# A nanobody against a DUF7736 protein from Kitasatospora

A surface that mixes acidic, basic and oily side chains poses an awkward chemical problem. A binder must cover the nonpolar patches while giving nearby charged groups something in return for the water they lose. Here the surface belongs to a largely helical site on a DUF7736 domain-containing protein from Kitasatospora, and the binder is a 114-residue nanobody.

The target sequence, possibly one domain of the protein, is: MTTRVFPLADILSVTTEKLLSRRRMDGVADLLNWMTGDRLEIWQMLRASDECEAALVQQHPFLAGLKPPQAPDRAELYAWLVEAERVHGEQLEVAALTNWVSQDPAVELLDRIHLAKLAVQECP

The starting nanobody is: QVQLVESGGGLVQAEGSLRLSCLVSGDTLSFYPAGWYRQAPGKQREFVARISYSGRTKYADSVRGRFTISKDNSKKTLYLQMGSLQPEDTAVYYCRLGRWLAYWGQGTQVTVSS

Folding the sequences together gives this model.
């Protein structure tokens, strides 16, 4: 199984709701593109992040228990990240997904718009 | 501009139930993960529950088994069903839409009396 090493901060940006990557969204995009084998547009990253989050927790179960402070100031969040890196390492090996379904970005965007319009227009 | 409006809060006795609603403007509930946070007096806002784009749910340990998050895209509404309520669940509950960048509602008060 082929793996690539990624910063824990990039990985935690996918497994939490906090943008922790020191490369910000570039780090998140790098991780998601590698795990999917794709060149994702921003709107595709939401689907990718859902699937990659589950896979990352499966590959590294300790991630399930790594929950940052909910409303930290920047210093609190940074201290939490540094402690997580001390305990678990600054980098982890990451395996790609085996079941990612690539979609044309324009098709995926139109499908999301179409589903949103159906939800507005139809009464159940 | 995205607007989130919470409702359904109120006063309830311990062991009681409430259902919170969050009405989401436009088509945005279908596009983003959504969730609930809460803030008790003198405490920081804390995570309660989240539903992902694909429908996968996550819960804080303190509410697992008692609370259920769901959504109805046709009604543009996110829900939080709260059961077995305890006084420590007393808080302002906030609706949140998004993952890394997020929109917040104004909050609805839940008060659980003993």

Residues are numbered sequentially along each chain, without an antibody numbering scheme. Every structure and binding effect described here is computed, not measured. Each variant is compared with the parent sequence, the best design up to that point.

## CDR2 and the base of CDR3

The first swap is S54T, in CDR2, where the binder's Ser54 hydrogen-bonds to the target's Asp50 through both backbone and side chain. With this swap, affinity will probably stay put, so the parent is retained. Threonine keeps both bonds and adds packing against Arg47 and Asp50, which apparently earns little.

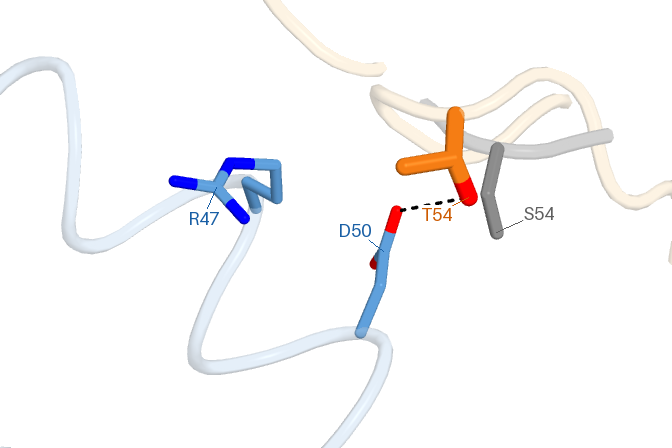
S54T beside the target's Arg47 and Asp50, with the old side chain gray, the new one orange and target residues blue. Only one of the repeated predictions is pictured each time, with dashes for its possible hydrogen bonds; the text follows the consensus of the predictions, so the two can differ.

S52V removes a neighboring CDR2 hydroxyl that also bonds to the target's Asp50. The predicted verdict is weaker binding. The variant has no reliable docked arrangement, but a branched hydrocarbon is plausibly poor company for a carboxylate.

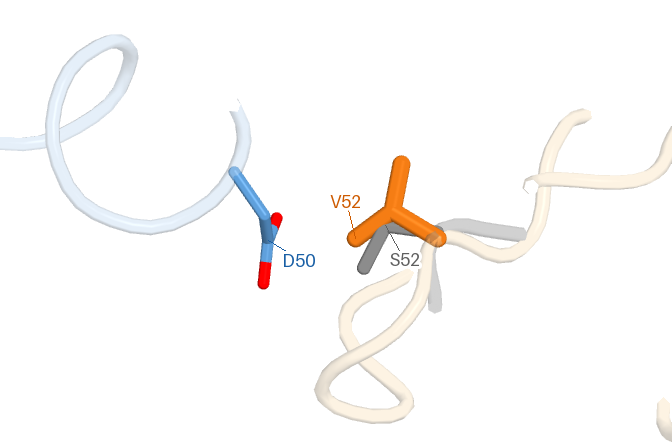
S52V with the target's Asp50.

R96P replaces the arginine at the base of CDR3, which lies against the target's Glu17 and forms a salt bridge with it. If tested, this variant should come out behind the parent. Its placement on the target is uncertain. Proline removes both the charge and a backbone NH, so damage to the loop's footing could matter as much as the ion pair.

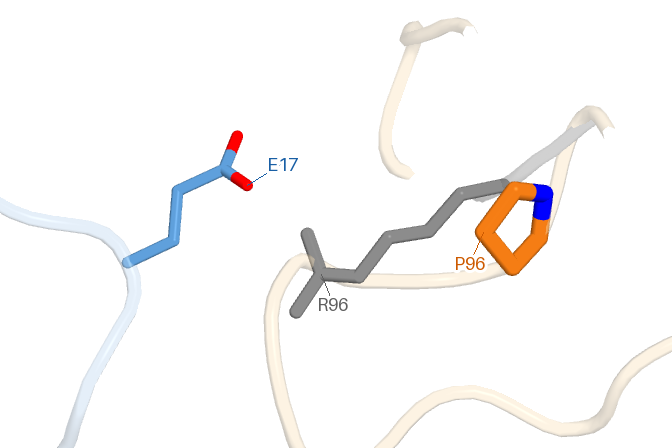
R96P laid onto the earlier design's pose, with the target's Glu17.

S52D returns to the binder's Ser52 and its hydrogen bond to Asp50. Against the parent, the model rates this variant worse. No dependable complex emerges, though repulsion between two adjacent carboxylates is a reasonable explanation.

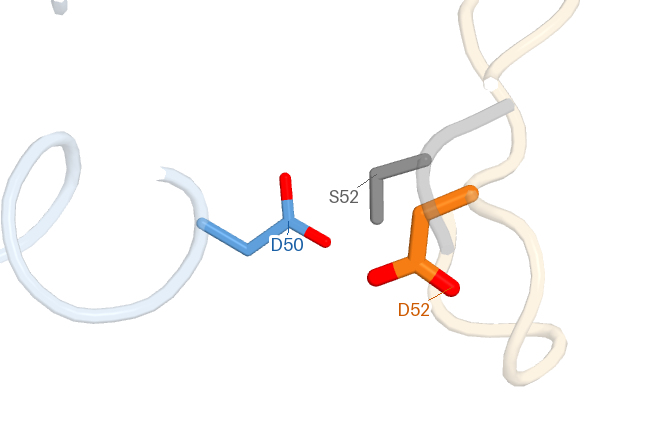
S52D with the target's Asp50.

S54T+R99I combines the swap beside Asp50 with one in CDR3. There the binder's Arg99 bonds to the backbone of the target's Val14, rests on Leu46 and Ser49, and pairs with Asp50 and Glu53. Introduced together, the swaps are a predicted setback, and the model cannot place the binder with confidence. Since S54T alone is neutral, suspicion falls on isoleucine, which cannot supply arginine's polar contacts.

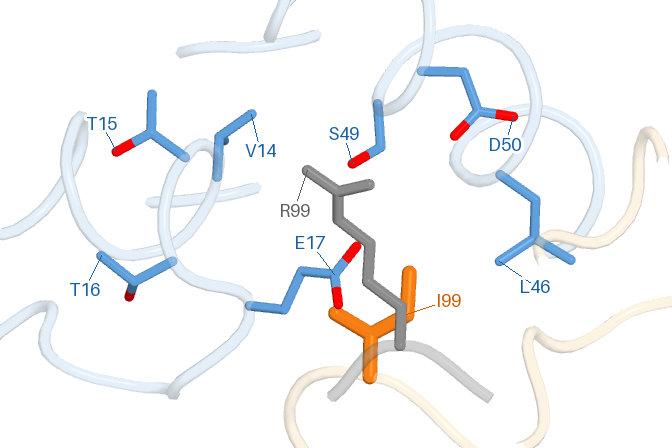
R99I with the target's Val14, Glu17, Leu46, Ser49 and Asp50.

## CDR1 and the central contacts

S30A alters a CDR1 serine that contacts the target's Arg112 through a backbone hydrogen bond. This variant is predicted to bind better and becomes the parent. Alanine preserves the bond and settles against Ala116, suggesting that a methyl group suits this helical face better than a hydroxyl. Elsewhere, the binder's Tyr53 gains a backbone bond to Arg112, while Arg96 loses its salt bridge to Glu17.

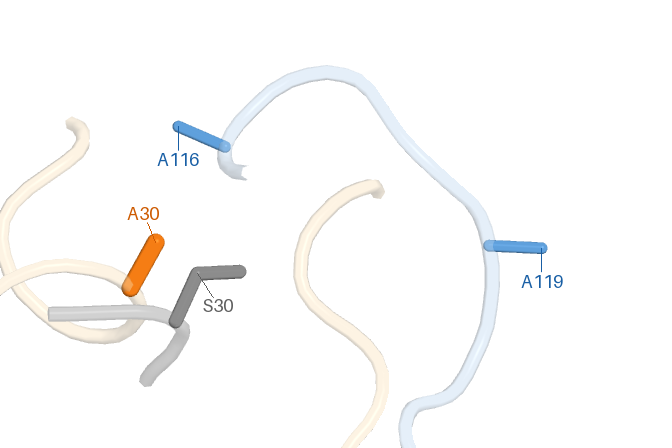
S30A with the target's Ala116 and Ala119.

S54T now enters the Ala30 background, where Ser54 both bonds to and packs against the target's Asp50. Affinity will probably remain about the same, and serine stays. Threonine again keeps the bonds and reaches Arg47, so either small hydroxyl residue seems adequate.

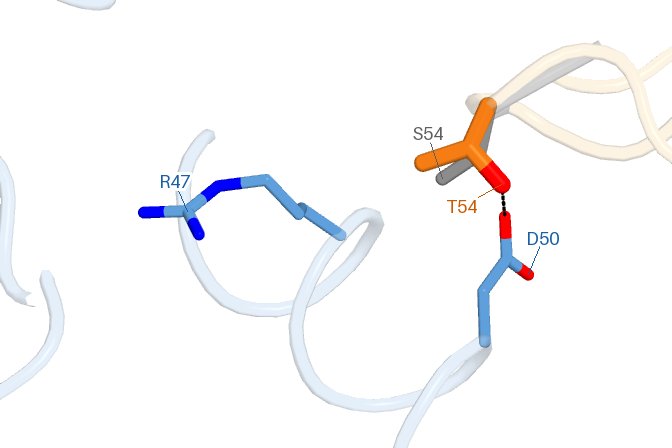
S54T with the target's Arg47 and Asp50.

R99H changes an arginine that, in this parent, bonds to the backbone of the target's Val14 and Thr16 and leans on Leu46. The computed verdict is poorer binding. Histidine keeps only the Leu46 contact, and the return of the Arg96 salt bridge does not compensate. Its short, rigid side chain probably cannot deliver a donor to the target's backbone.

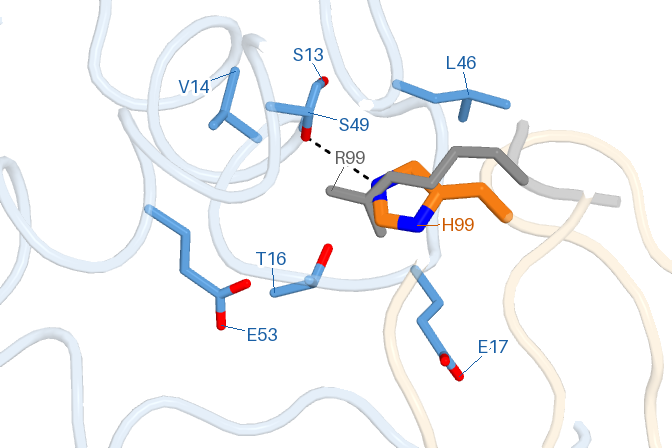
R99H with the target's Val14, Thr16, Leu46 and Ser49.

S54G+R56Y changes two CDR2 residues: Ser54, bonded to the target's Asp50, and Arg56, which has no consistent partner in this parent. If tested, the pair should fall far behind. No trustworthy binding mode is found. Losing the hydroxyl, loosening the loop and adding a bulky ring could each contribute, and this variant cannot separate them.

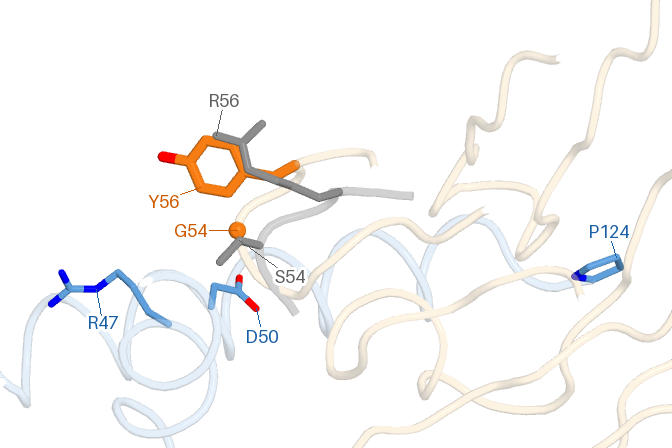
S54G+R56Y with the target's Arg47, Asp50 and Pro124.

R99K offers another replacement for the arginine that meets the target's Val14, Thr16 and Leu46. The prediction is better binding than the parent, and lysine is carried forward. It keeps the Val14 bond and Leu46 packing, and trades the Thr16 bond for one to Ser49. The binder's Arg96 also regains its salt bridge to Glu17. A flexible chain with a compact charged tip appears to fit these acceptors better than a broad guanidinium group.

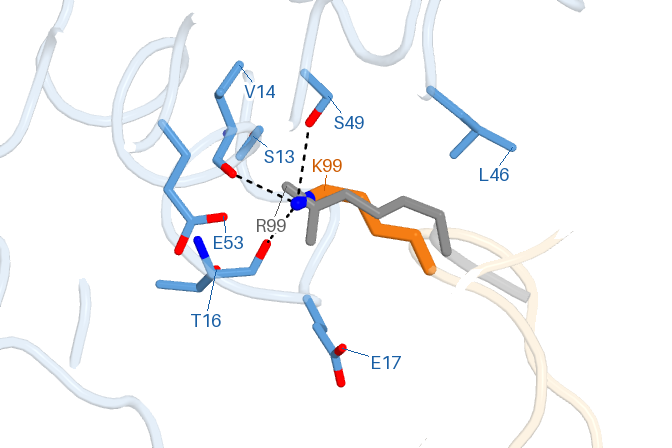
R99K with the target's Val14, Thr16, Leu46 and Ser49.

## The length of CDR2

Y53R replaces a well-connected tyrosine. It packs against the target's Leu46, Arg47 and Arg112, hydrogen-bonds to Arg112, and binds Asp50 through its backbone. In this binder the swap is a predicted setback. Arginine touches only Arg47 and Asp50, the nanobody shifts, and its Ala30 loses hold of Arg112 and Ala116. A positive charge between two target arginines is probably a poor substitute for the ring.

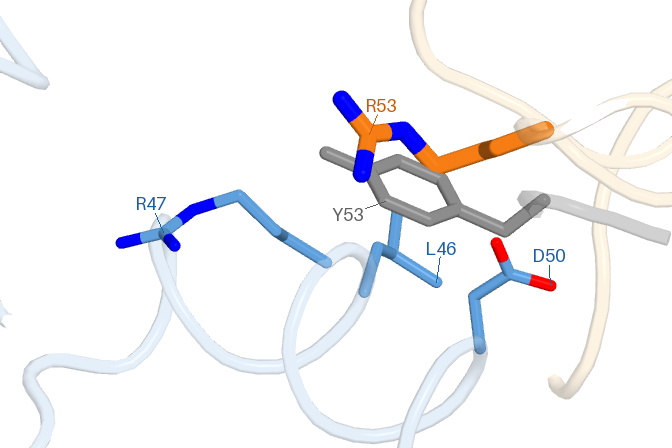
Y53R with the target's Leu46, Arg47 and Asp50, the old binder laid onto the new pose.

Y53E puts the opposite charge in place of the same tyrosine, between the target's Leu46, Arg47 and Arg112. This interface is expected to bind worse. Glutamate does form a salt bridge with Arg112, but its position loses the contacts with Leu46, Arg47 and Asp50, and Ala30 again lets go. One ion pair apparently cannot replace the ring's broad packing.

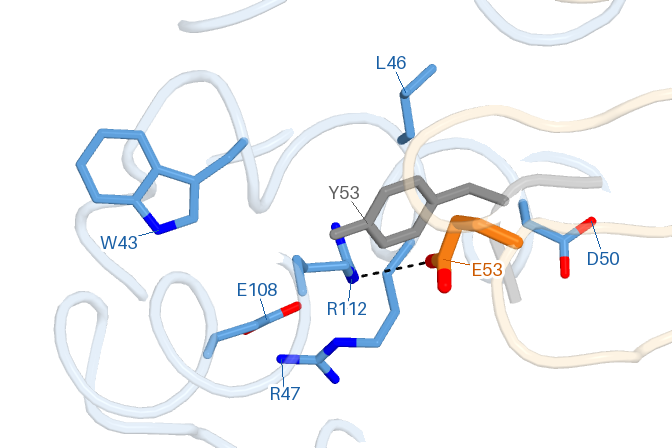
Y53E with the target's Leu46, Arg47, Asp50 and Arg112.

T57I changes a CDR2 threonine that rests on Cys123, near the target's C-terminus. With this swap, affinity will probably increase, and the variant becomes the parent. Isoleucine makes no persistent target contact in this model, so local contacts do not explain the gain. Farther away, the binder's Tyr53 picks up a backbone bond to Arg112 and Trp100 packs on Met45, while framework bonds to Leu115 and Leu118 disappear.

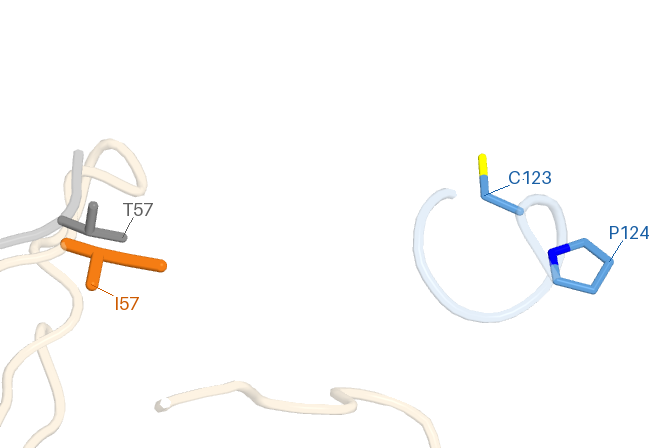
T57I with the target's Cys123 and Pro124.

Y53E is next applied to the Ile57 parent, whose tyrosine packs on the target's Leu46, Arg47 and Arg112 and makes backbone bonds to Asp50 and Arg112. The predicted verdict is much weaker binding. Glutamate touches Leu46 and Arg112 and bonds to the Arg47 backbone, but both of the tyrosine's backbone bonds vanish, as do those from Ala30 and Ser54. The ring seems to help hold CDR1 and CDR2 in register.

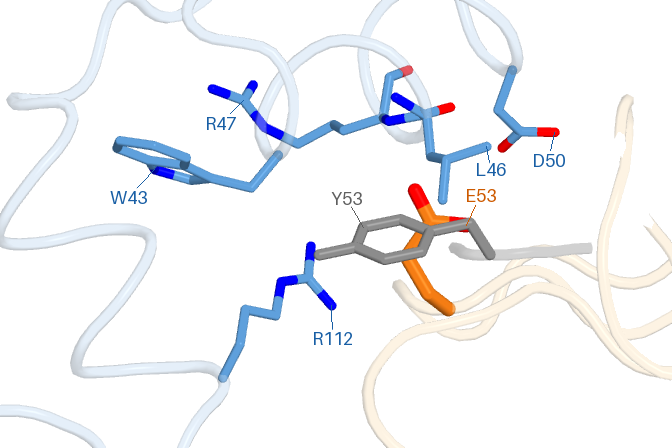
Y53E with the target's Leu46, Arg47, Asp50 and Arg112.

S52N+R56N replaces two binder residues that hydrogen-bond to the target's Asp50, with Arg56 reaching its backbone in this parent. If tested, the pair should come out ahead, and both swaps are kept. Asn52 packs against Asp50, while Asn56 has no regular partner. The loss of two hydrogen bonds does not explain a gain, and neither swap can be credited alone. Still, a neutral amide at position 52 may avoid the problems of both valine and aspartate.

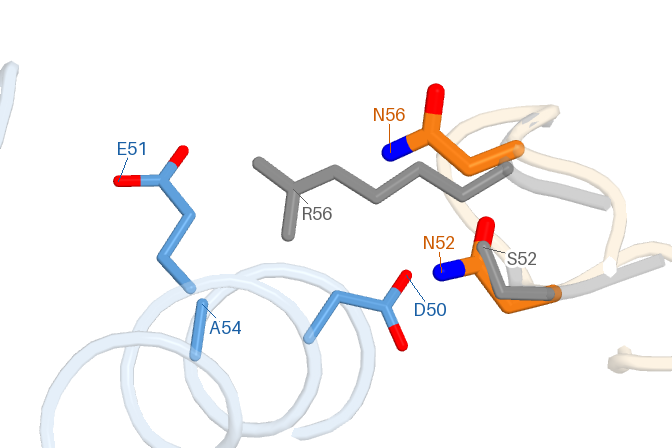
S52N+R56N with the target's Asp50, Glu51 and Ala54.

I51P changes a residue at the start of CDR2 that makes no sustained contact with the target. The model rates it far worse than the parent. Proline makes none either, but the binder shifts, Asn52 leaves Asp50, and Ala30 leaves Arg112 and Ala116. Proline probably distorts the strand that supports the loop.

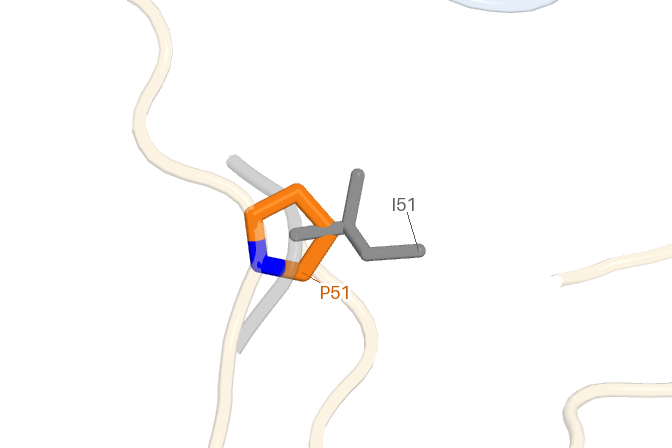
I51P with the old binder laid onto the new pose and no target residue close enough to be drawn.

## Around the target's Leu46 and Glu17

Y32V+R50Y replaces the binder's Tyr32, which packs on the target's Leu46, and Arg50, which forms a salt bridge with Glu17. Together they are predicted to be a neutral change, and the parent stands. Val32 only grazes Leu46, and Tyr50 finds no lasting partner. The original contacts may be dispensable, although opposing effects of the two swaps could also cancel.

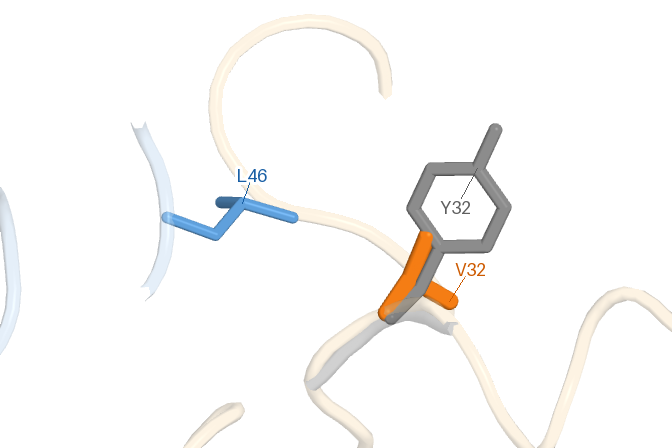
Y32V with the target's Leu46.

K99I replaces the CDR3 lysine that bonds to the target's Ser49 and the Val14 backbone while packing on Val14 and Leu46. This variant is expected to bind far worse. Isoleucine retains only Leu46, and the neighboring Trp100 loses its packing on Met45 and Leu46. As with histidine, the likely fault is that no donor reaches the target's acceptors.

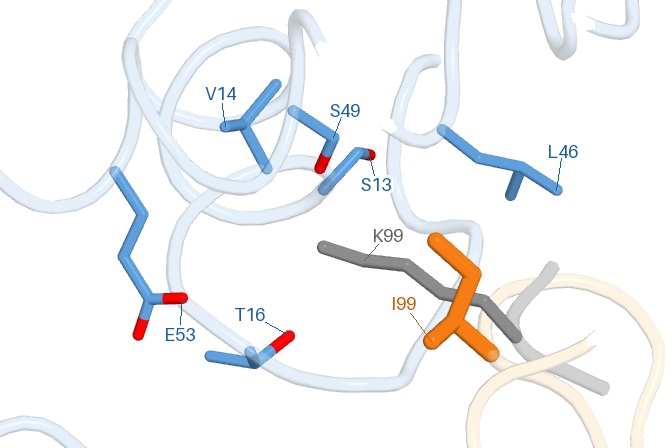
K99I with the target's Val14, Thr16, Leu46 and Ser49.

## What the site asks of a binder

The best design carries S30A+S52N+R56N+T57I+R99K. It is predicted to bind far better than the starting nanobody, with a confidently modelled interface.

Its sequence is: QVQLVESGGGLVQAEGSLRLSCLVSGDTLAFYPAGWYRQAPGKQREFVARINYSGNIKYADSVRGRFTISKDNSKKTLYLQMGSLQPEDTAVYYCRLGKWLAYWGQGTQVTVSS

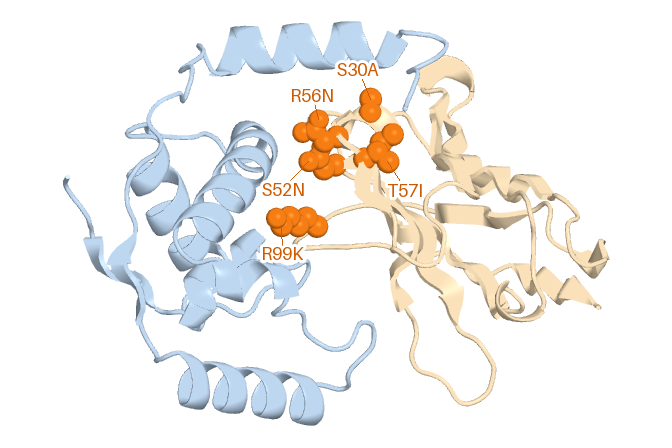
The final complex, with the target pale blue, the binder pale orange and side chains that differ from the start shown as orange spheres.

The predictions favor tyrosine at binder position 53, spanning the target's Leu46, Arg47 and Arg112, and a long, flexible donor at 99, with lysine the best tried. Beside Asp50 they favor neutral polar residues: serine or threonine at 54, and asparagine at 52 when paired with Asn56. Alanine suits position 30, against Ala116. Isoleucine is preferred at 57 and touches Cys123 in the final model, though the reason for its benefit is uncertain.

The binder's Trp100 lies against the target's Leu19, Met25, Val28, Met45 and Leu46, and Phe31 covers Arg112, Ile113 and Ala116. Both look like anchors, but neither is varied here. Arg96 pairs with Glu17, and framework residues 70 to 74 meet the target's C-terminal stretch.

The predictions disfavor proline at 51 or 96, valine or aspartate at 52, arginine or glutamate at 53, histidine or isoleucine at 99, and the S54G+R56Y combination. On this site, they favor preserving ring packing and well-placed hydrogen bonds over adding an isolated salt bridge.